Substitutions in a minibinder against phospholipase A2

Target, phospholipase A2 from Lentzea: MSTKSLRSAFVGAAASIALIFTGTPAHAVDIVAVTDDYLYSKTISQFTTTRAQQPYAGQLDWSSDGCSYSPDNPFGFKFLPTCHRHDFGYRNYKRQGRWNETNRLRIDNNFKSDMYKQCGSNWTCKRTADLYYAAVREFGGSASSTATSIQNAGLK

Starting minibinder: NKLMRNFLEIQGEVVDKYAKSDDNEELRENLKFVKAFEKEVYKTRGTGDPEADRKLREFKEKLERKMAEN

Computed backbone of the complex, before any changes:
């Protein structure tokens, strides 16, 4: 057992350490780009699957109050995923310092588009979506959530 | 109350959108929606708010007028 074989092992270990130190560090996540991908590029179905996994939970706010505080939605349409995405847009834009009326309008227009896609040709569904859109336009600037905007519009 | 006033404001914005429509089927469906809501208001809250009654009548008249013009 000579010190020369330990020197050869240390050279091998140094090369391994050099490979570790020359490896790419983990890239910082561009959370702004991730947010906008989830908000504007995914289908509402893809968003729902992604939301169930809650990726980047330390950096993204996945919380939502849904569409209403009340179970008394008389029209029974499947807007819940669209309200989840609308809250995601509002809450993460606020968190990222991107909250302004221009960006809010864009998020609100995406919300309308998401709801219309759920409605298909159902006119009653589209009228309800129009009311939900009007609610977030009127009350969303000062409301804490999509559900609060809808409730303030009397649409429980 | 404040919730009724807020709702009538929001409903008015939607009515104003559809009062510009050249599609009488759209107008007719929106009119049905306004009438269904009016029925629920009277069923749930009763009458006694003249401002709500006036606004609901105004909404119906706007849609009916555009249908007649088309």

All structures and changes in binding described here came from computational prediction, not from measurement.

(1) F7A/E13R scored far above the starting design. Both positions lay in binder helix 1. E13 had placed a negative charge near target E138, whereas R13 packed against that glutamate and formed a salt bridge with it. F7 had rested on the target loop residues G154 and L155; the smaller A7 kept the G154 contact and made a backbone-to-backbone hydrogen bond with target A153. Nearby packing also shifted, with binder Q11 reaching target L131 and binder K32 and F33 reaching target W123. Charge matching and a closer backbone approach could each have helped, but their effects were not separated. This variant became the template.

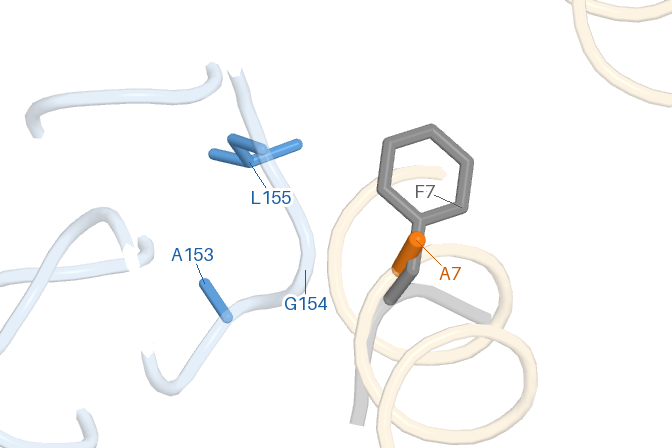
F7A beside target A153, G154 and L155, with the old side chain in gray, the new one in orange and target residues in blue. Here and below, any dashes link polar atoms that lie close in one sampled model; a bond that most other predictions lack is treated as absent in the text.

(2) E9R was predicted to improve binding further. In the template, E9 of helix 1 had no consistent contact with the target. R9 formed a salt bridge with target E138, joining binder R13 one helical turn away. The long, positively charged side chain probably suited this acidic spot better than a glutamate, which could only repel it. The substitution was carried forward.

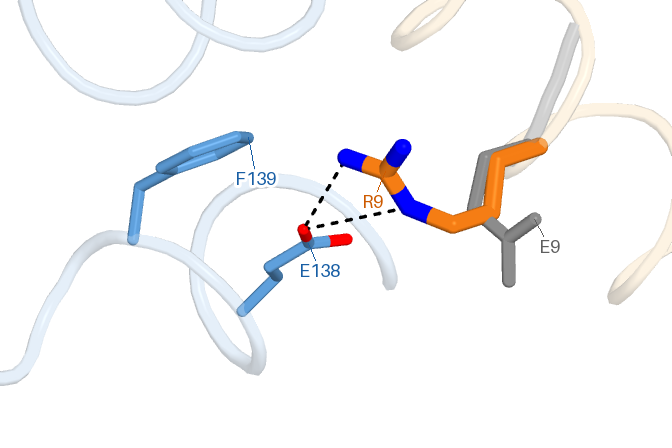
E9R shown with target E138 and F139.

(3) With L3A, the modelled interaction got weaker. L3, near the start of binder helix 1, had packed against target N152 and G154, while alanine only grazed target A153 and G154. A methyl group was apparently too short to cover the stretch where the target helix gives way to a loop. The template kept L3.

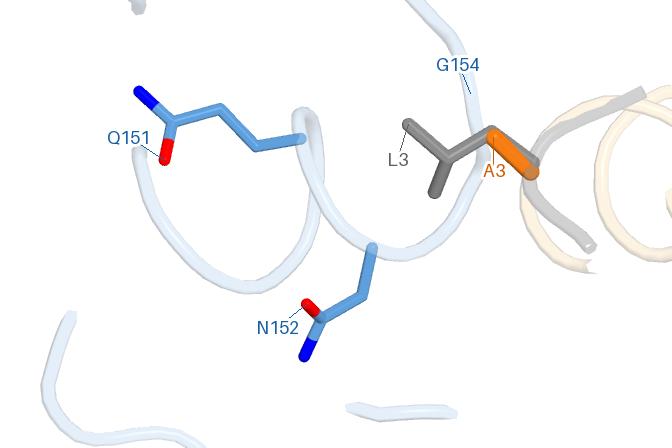
L3A next to target Q151, N152 and G154.

(4) F33S ranked about level with the template. From binder helix 2, F33 had spanned target T124, R127 and L131, of which serine reached only R127. Elsewhere, binder A7 lost its backbone hydrogen bond and its packing, but binder K17 gained a hydrogen bond to target Y116, and binder I10 and N30 met target A153 and R127, respectively. These gains may have offset the loss of the ring. The template was unchanged.

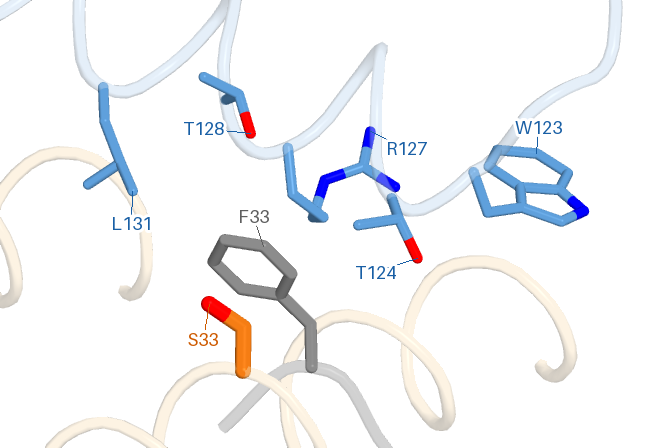
F33S among target W123, T124, R127, T128 and L131.

(5) Y18I scored far below the template. Y18 in binder helix 1 had both packed against and hydrogen-bonded to target R127 and D130. The variant could not be placed reliably on the target, so its contacts were unknown. Isoleucine lacks the reach, the flat ring and the hydroxyl of tyrosine, which probably made it a poor partner for this charged pair. Y18 was retained.

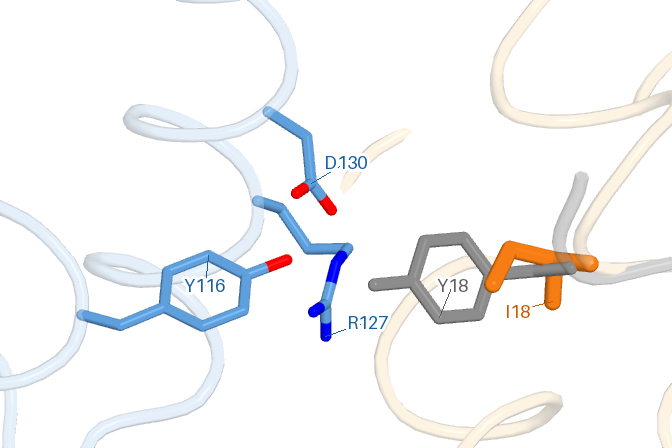
Y18I laid onto the template's pose, with target Y116, R127 and D130.

(6) F33I was expected to reduce affinity. Isoleucine kept the contact with target R127 but gave up T124 and L131. Binder A7 also lost its hydrogen bond to target A153, against which binder I10 now packed. Reduced packing at position 33 was not a sufficient explanation, since serine had given up the same contacts without a clear penalty. The substitution was not adopted.

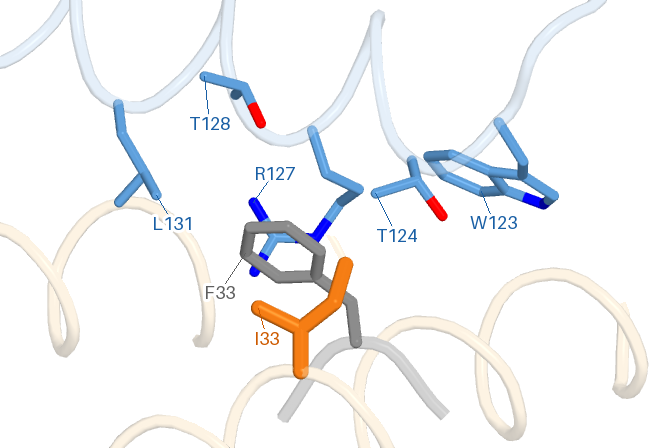
F33I facing target T124, R127 and L131.

(7) F33V ranked lower than the template. Like isoleucine, valine touched only target R127, and the backbone hydrogen bond of binder A7 disappeared. New packing of binder I10 on target A153 and binder N30 on target R127 evidently did not compensate. Valine and isoleucine both branch at the beta carbon, and bulk so near the backbone may have fitted this helical site poorly. The template again kept F33.

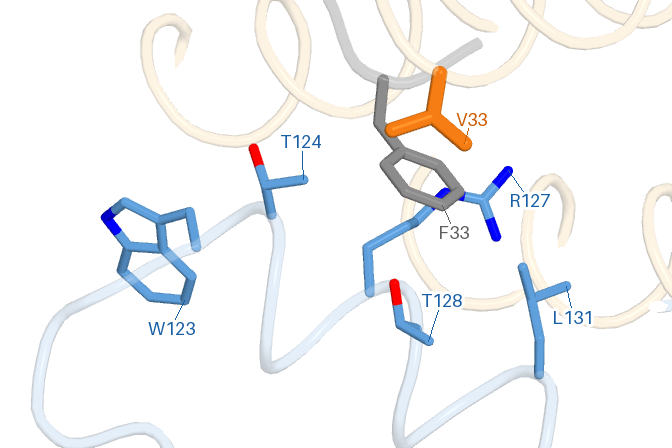
F33V with target T124, R127 and L131 nearby.

(8) N6D was predicted to impair binding severely. In binder helix 1, N6 had hydrogen-bonded to the backbone of target N152 and packed against A153. No dependable bound arrangement emerged for the variant. Aspartate is almost the same shape as asparagine but is negatively charged and has no side-chain hydrogen bond donor, so it was probably unable to pair with a backbone carbonyl. N6 stayed in place.

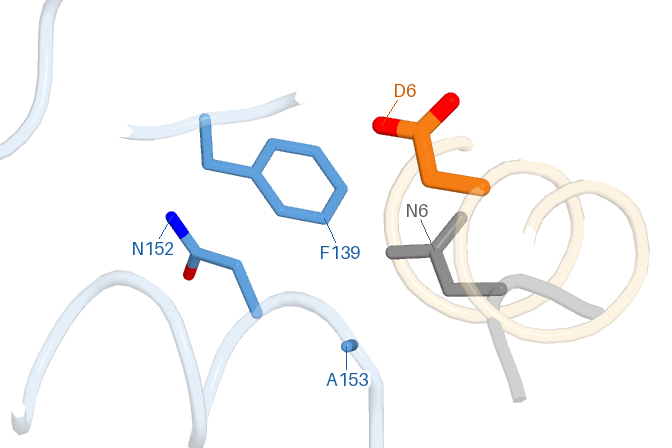
N6D alongside target F139, N152 and A153.

(9) I10Y made the modelled interaction much weaker. I10 sat in the middle of the binding face of helix 1, against target L131, A134 and E138. With tyrosine there, the position of the binder was uncertain. A likely reading was that the space accommodated a compact aliphatic side chain but not a long aromatic one with a polar tip. The variant was set aside.

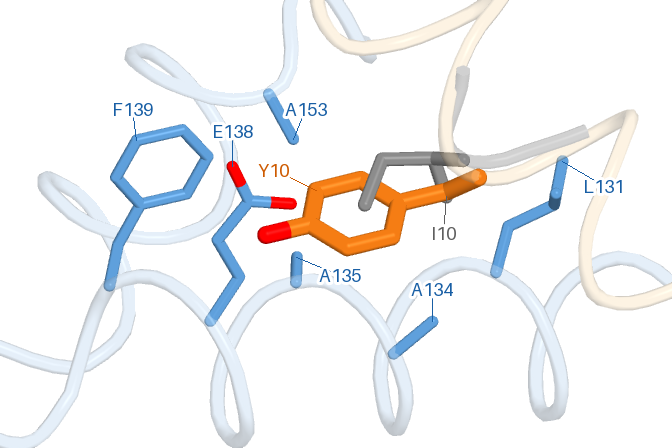
I10Y superimposed on the template's pose, with target L131, A134, E138 and their neighbours.

(10) V14Y/E29F ranked far lower than the template. V14 in binder helix 1 had contacted target D130 and L131, and E29 in helix 2 had lain against target W123. The prediction gave no trustworthy complex from which to read new contacts. Tyrosine may have crowded the site occupied by valine, or phenylalanine may have disturbed the fit beside the tryptophan, but the loss could not be assigned to either. Neither substitution was kept.

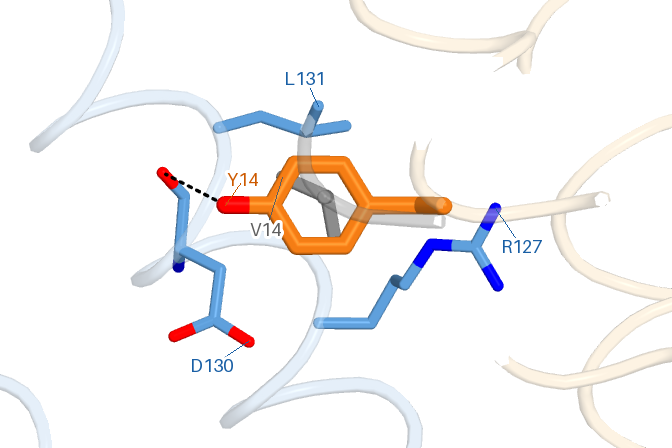
V14Y close to target R127, D130 and L131.

(11) V14F/Y18F scored below the template. Binder F18 still packed against target R127 but, lacking the hydroxyl, no longer hydrogen-bonded to R127 or D130. Binder F14 touched target D130 but not L131, and the neighbouring binder I10 lost its packing on target L131 and A134. Both the missing hydrogen bonds and displacement of helix 1 by a larger residue at position 14 were plausible causes. The template remained as before.

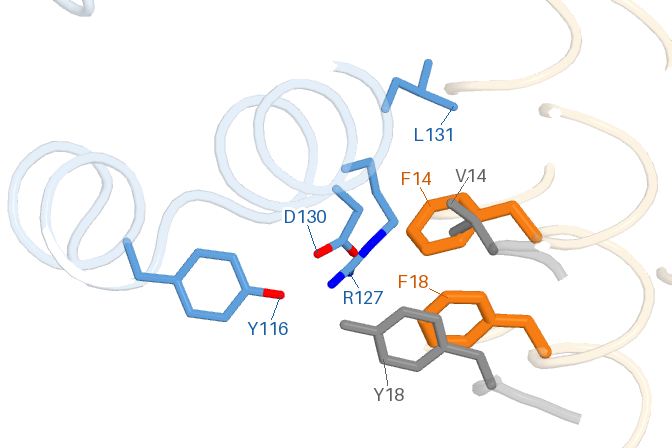
V14F/Y18F with target Y116, R127, D130 and L131.

(12) F33Q was expected to reduce affinity sharply. It removed the ring that had covered target T124, R127 and L131, and the binder no longer had a well-defined placement. A polar amide may have been unfavourable beside the target leucine. However, the small polar serine had been tolerated, and the contacts did not explain the size of this loss. The substitution was dropped.

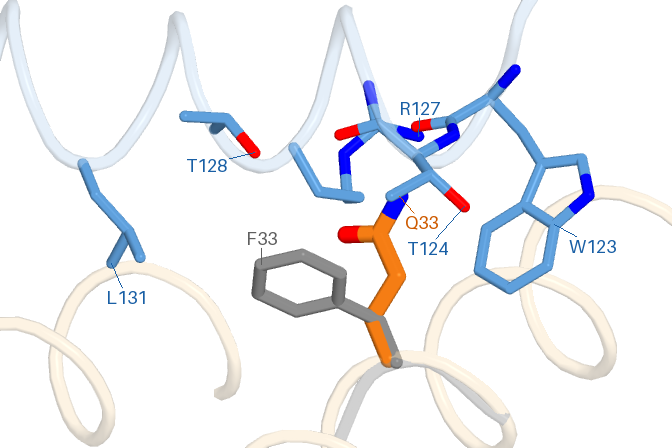
F33Q overlaid on the template's pose, near target T124, R127 and L131.

(13) F33L left predicted binding essentially unchanged. Leucine contacted only target R127, and binder A7 lost its contacts with target A153 and G154. In exchange, binder R9 and I10 gained packing on target E138 and A153, respectively, and binder K17 hydrogen-bonded to target Y116. That bond had also appeared with serine, but not with isoleucine or valine, so it may have helped compensate for the missing ring. F33 remained in the template.

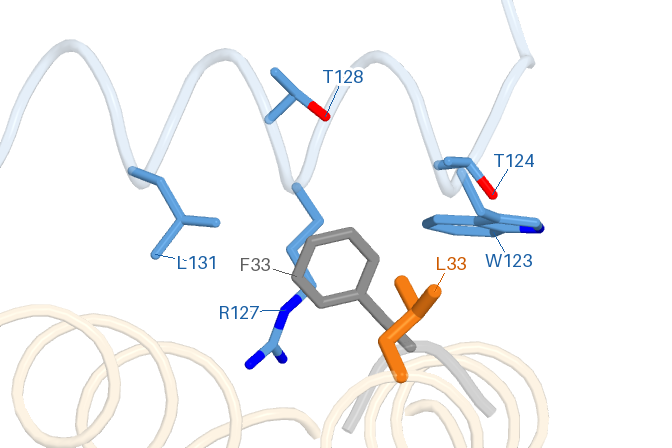
F33L set against target W123, T124, R127, T128 and L131.

(14) V14A scored about the same as the template. Valine had packed against target D130 and L131, whereas alanine only brushed L131. Binder Q11 lost its contact with that leucine, binder K17 lost a salt bridge to target D130, and binder I10 exchanged target A134 for A153. These interactions seemed to contribute little on balance. Position 14 thus tolerated a smaller residue, while both double variants with an aromatic residue there had ranked lower. The template kept valine.

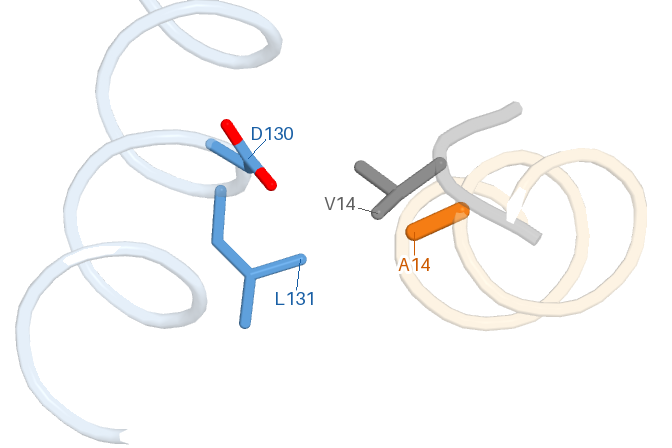
V14A beside target D130 and L131.

(15) With A36M, the modelled interaction got stronger. A36 in binder helix 2 had made no persistent contact with the target, while methionine reached target T124. Its long, flexible, nonpolar side chain probably extended the patch covered by binder F33, one turn away, and no contacts were lost elsewhere. This variant became the new template.

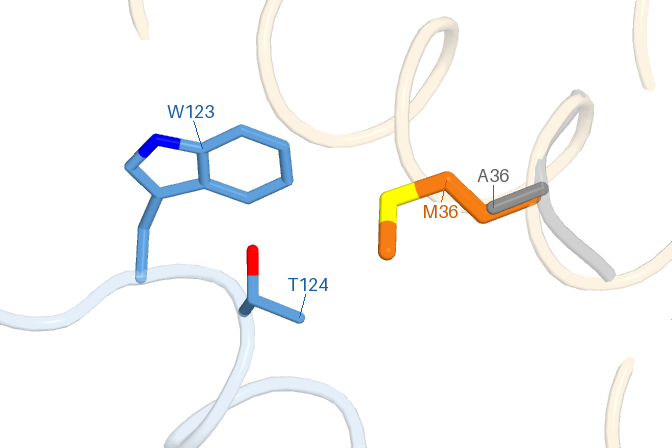
A36M shown with target W123 and T124.

(16) I10Y, now made in the template containing M36, scored far below it. Binder I10 had still been packed against target L131, A134 and E138, and tyrosine again left the binder without a reliable placement. The added contact on helix 2 evidently could not rescue what was probably an oversized residue on helix 1. I10 was retained.

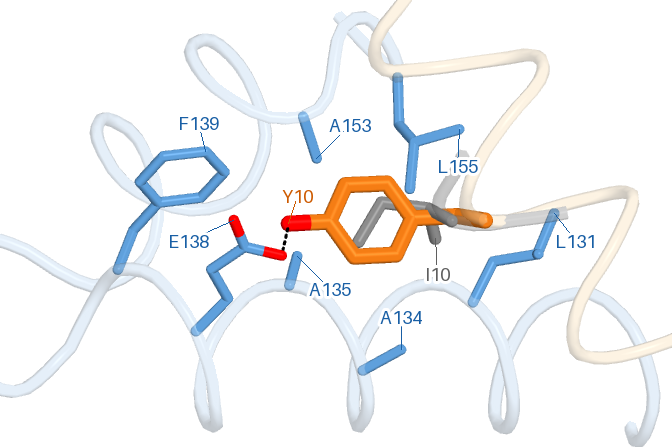
I10Y surrounded by target residues including L131, A134, E138 and F139.

(17) N6T/Q11L was predicted to impair binding. In binder helix 1, T6 preserved the packing on target F139 and A153 but lost the hydrogen bond that asparagine had made to the backbone of target N152. L11 contacted target L131 as glutamine had, and binder F33 and F37 gained packing on target T128 and L131, respectively. The lost hydrogen bond was the likelier cause, in keeping with N6D, although an effect of Q11L could not be excluded. Neither substitution was carried forward.

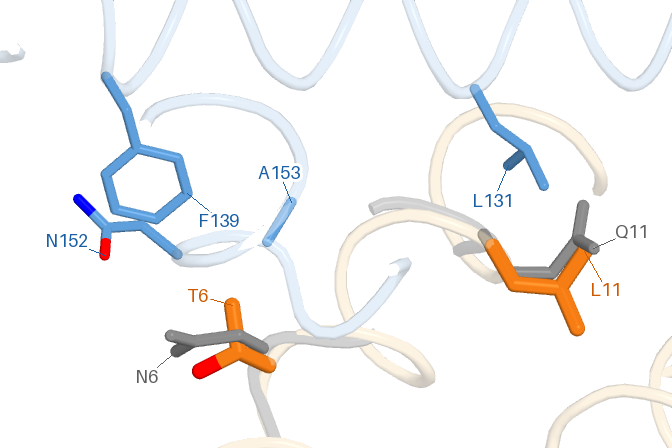
N6T/Q11L with target L131, F139, N152 and A153.

(18) F33V, repeated in the presence of M36, ranked far lower than the template. Here binder F33 had contacted target W123 as well as T124, R127 and L131. Valine retained only R127, and binder A7 again lost its hydrogen bond to target A153. The penalty was larger than in variant 7, possibly because the ring now supported a broader patch. The template kept phenylalanine.

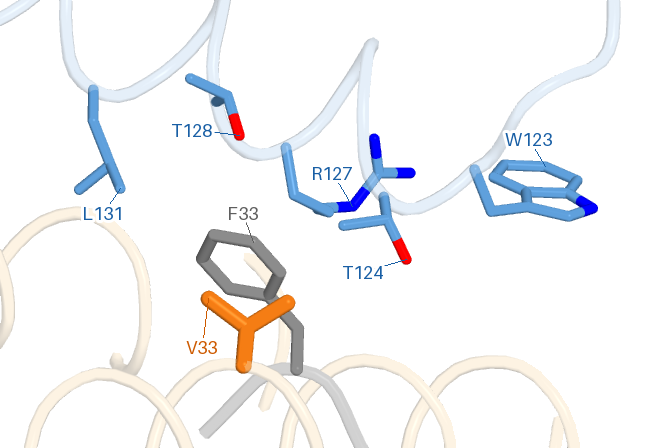
F33V among target W123, T124, R127, T128 and L131.

(19) R13K had no clear effect on expected affinity. Lysine at this helix 1 position formed a salt bridge with target E138, just as arginine had. This suggested that the positive charge mattered more than the particular group that carried it. The template retained R13.

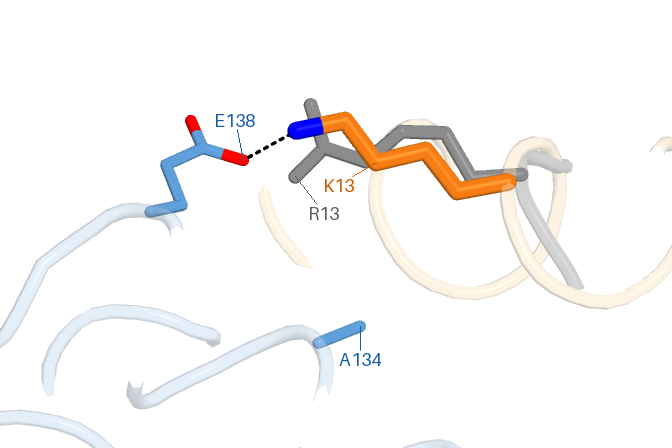
R13K next to target A134 and E138.

The highest-ranked design carried F7A/E9R/E13R/A36M. It scored far above the starting design, and its interface was predicted with confidence.

Final minibinder: NKLMRNALRIQGRVVDKYAKSDDNEELRENLKFVKMFEKEVYKTRGTGDPEADRKLREFKEKLERKMAEN

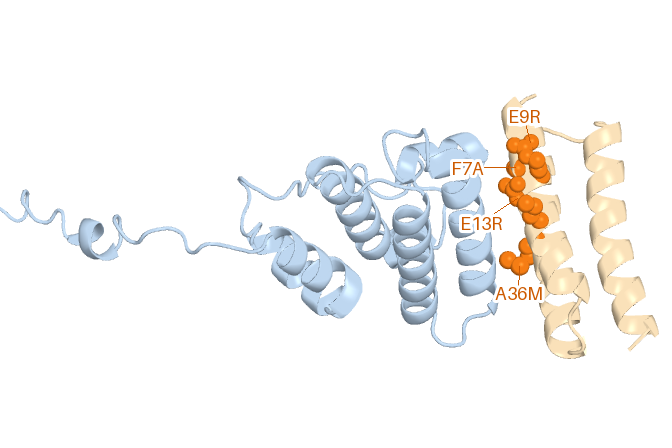
The whole final complex, with the target in pale blue, the binder in pale orange and the side chains that differ from the start as orange spheres.

Overall, the predictions favored a binder whose first helix matched both the shape and the polar groups of the target's C-terminal region. Positive side chains at binder positions 9 and 13 paired with target E138, with arginine and lysine about equivalent at 13. Asparagine at 6 supplied a hydrogen bond to the backbone of target N152, isoleucine at 10 fitted against target L131, A134 and E138, and tyrosine at 18 engaged target R127 and D130. Leucine was preferred to alanine at 3, and valine or alanine sufficed at 14. Alanine at 7 accompanied a backbone hydrogen bond to target A153, although it was introduced only together with E13R.

On helix 2, the predictions favored phenylalanine at 33 and methionine at 36, which together covered target W123, T124, R127 and L131. Serine and leucine were tolerated at 33, but were tested only before M36 was added. The choices to avoid, by the same predictions, were aspartate at 6, tyrosine at 10, isoleucine at 18, and valine, isoleucine or glutamine at 33, along with acidic residues facing target E138. Aromatic residues at 14, threonine at 6 and removal of the hydroxyl at 18 also appeared unfavourable, though that evidence came only from paired substitutions.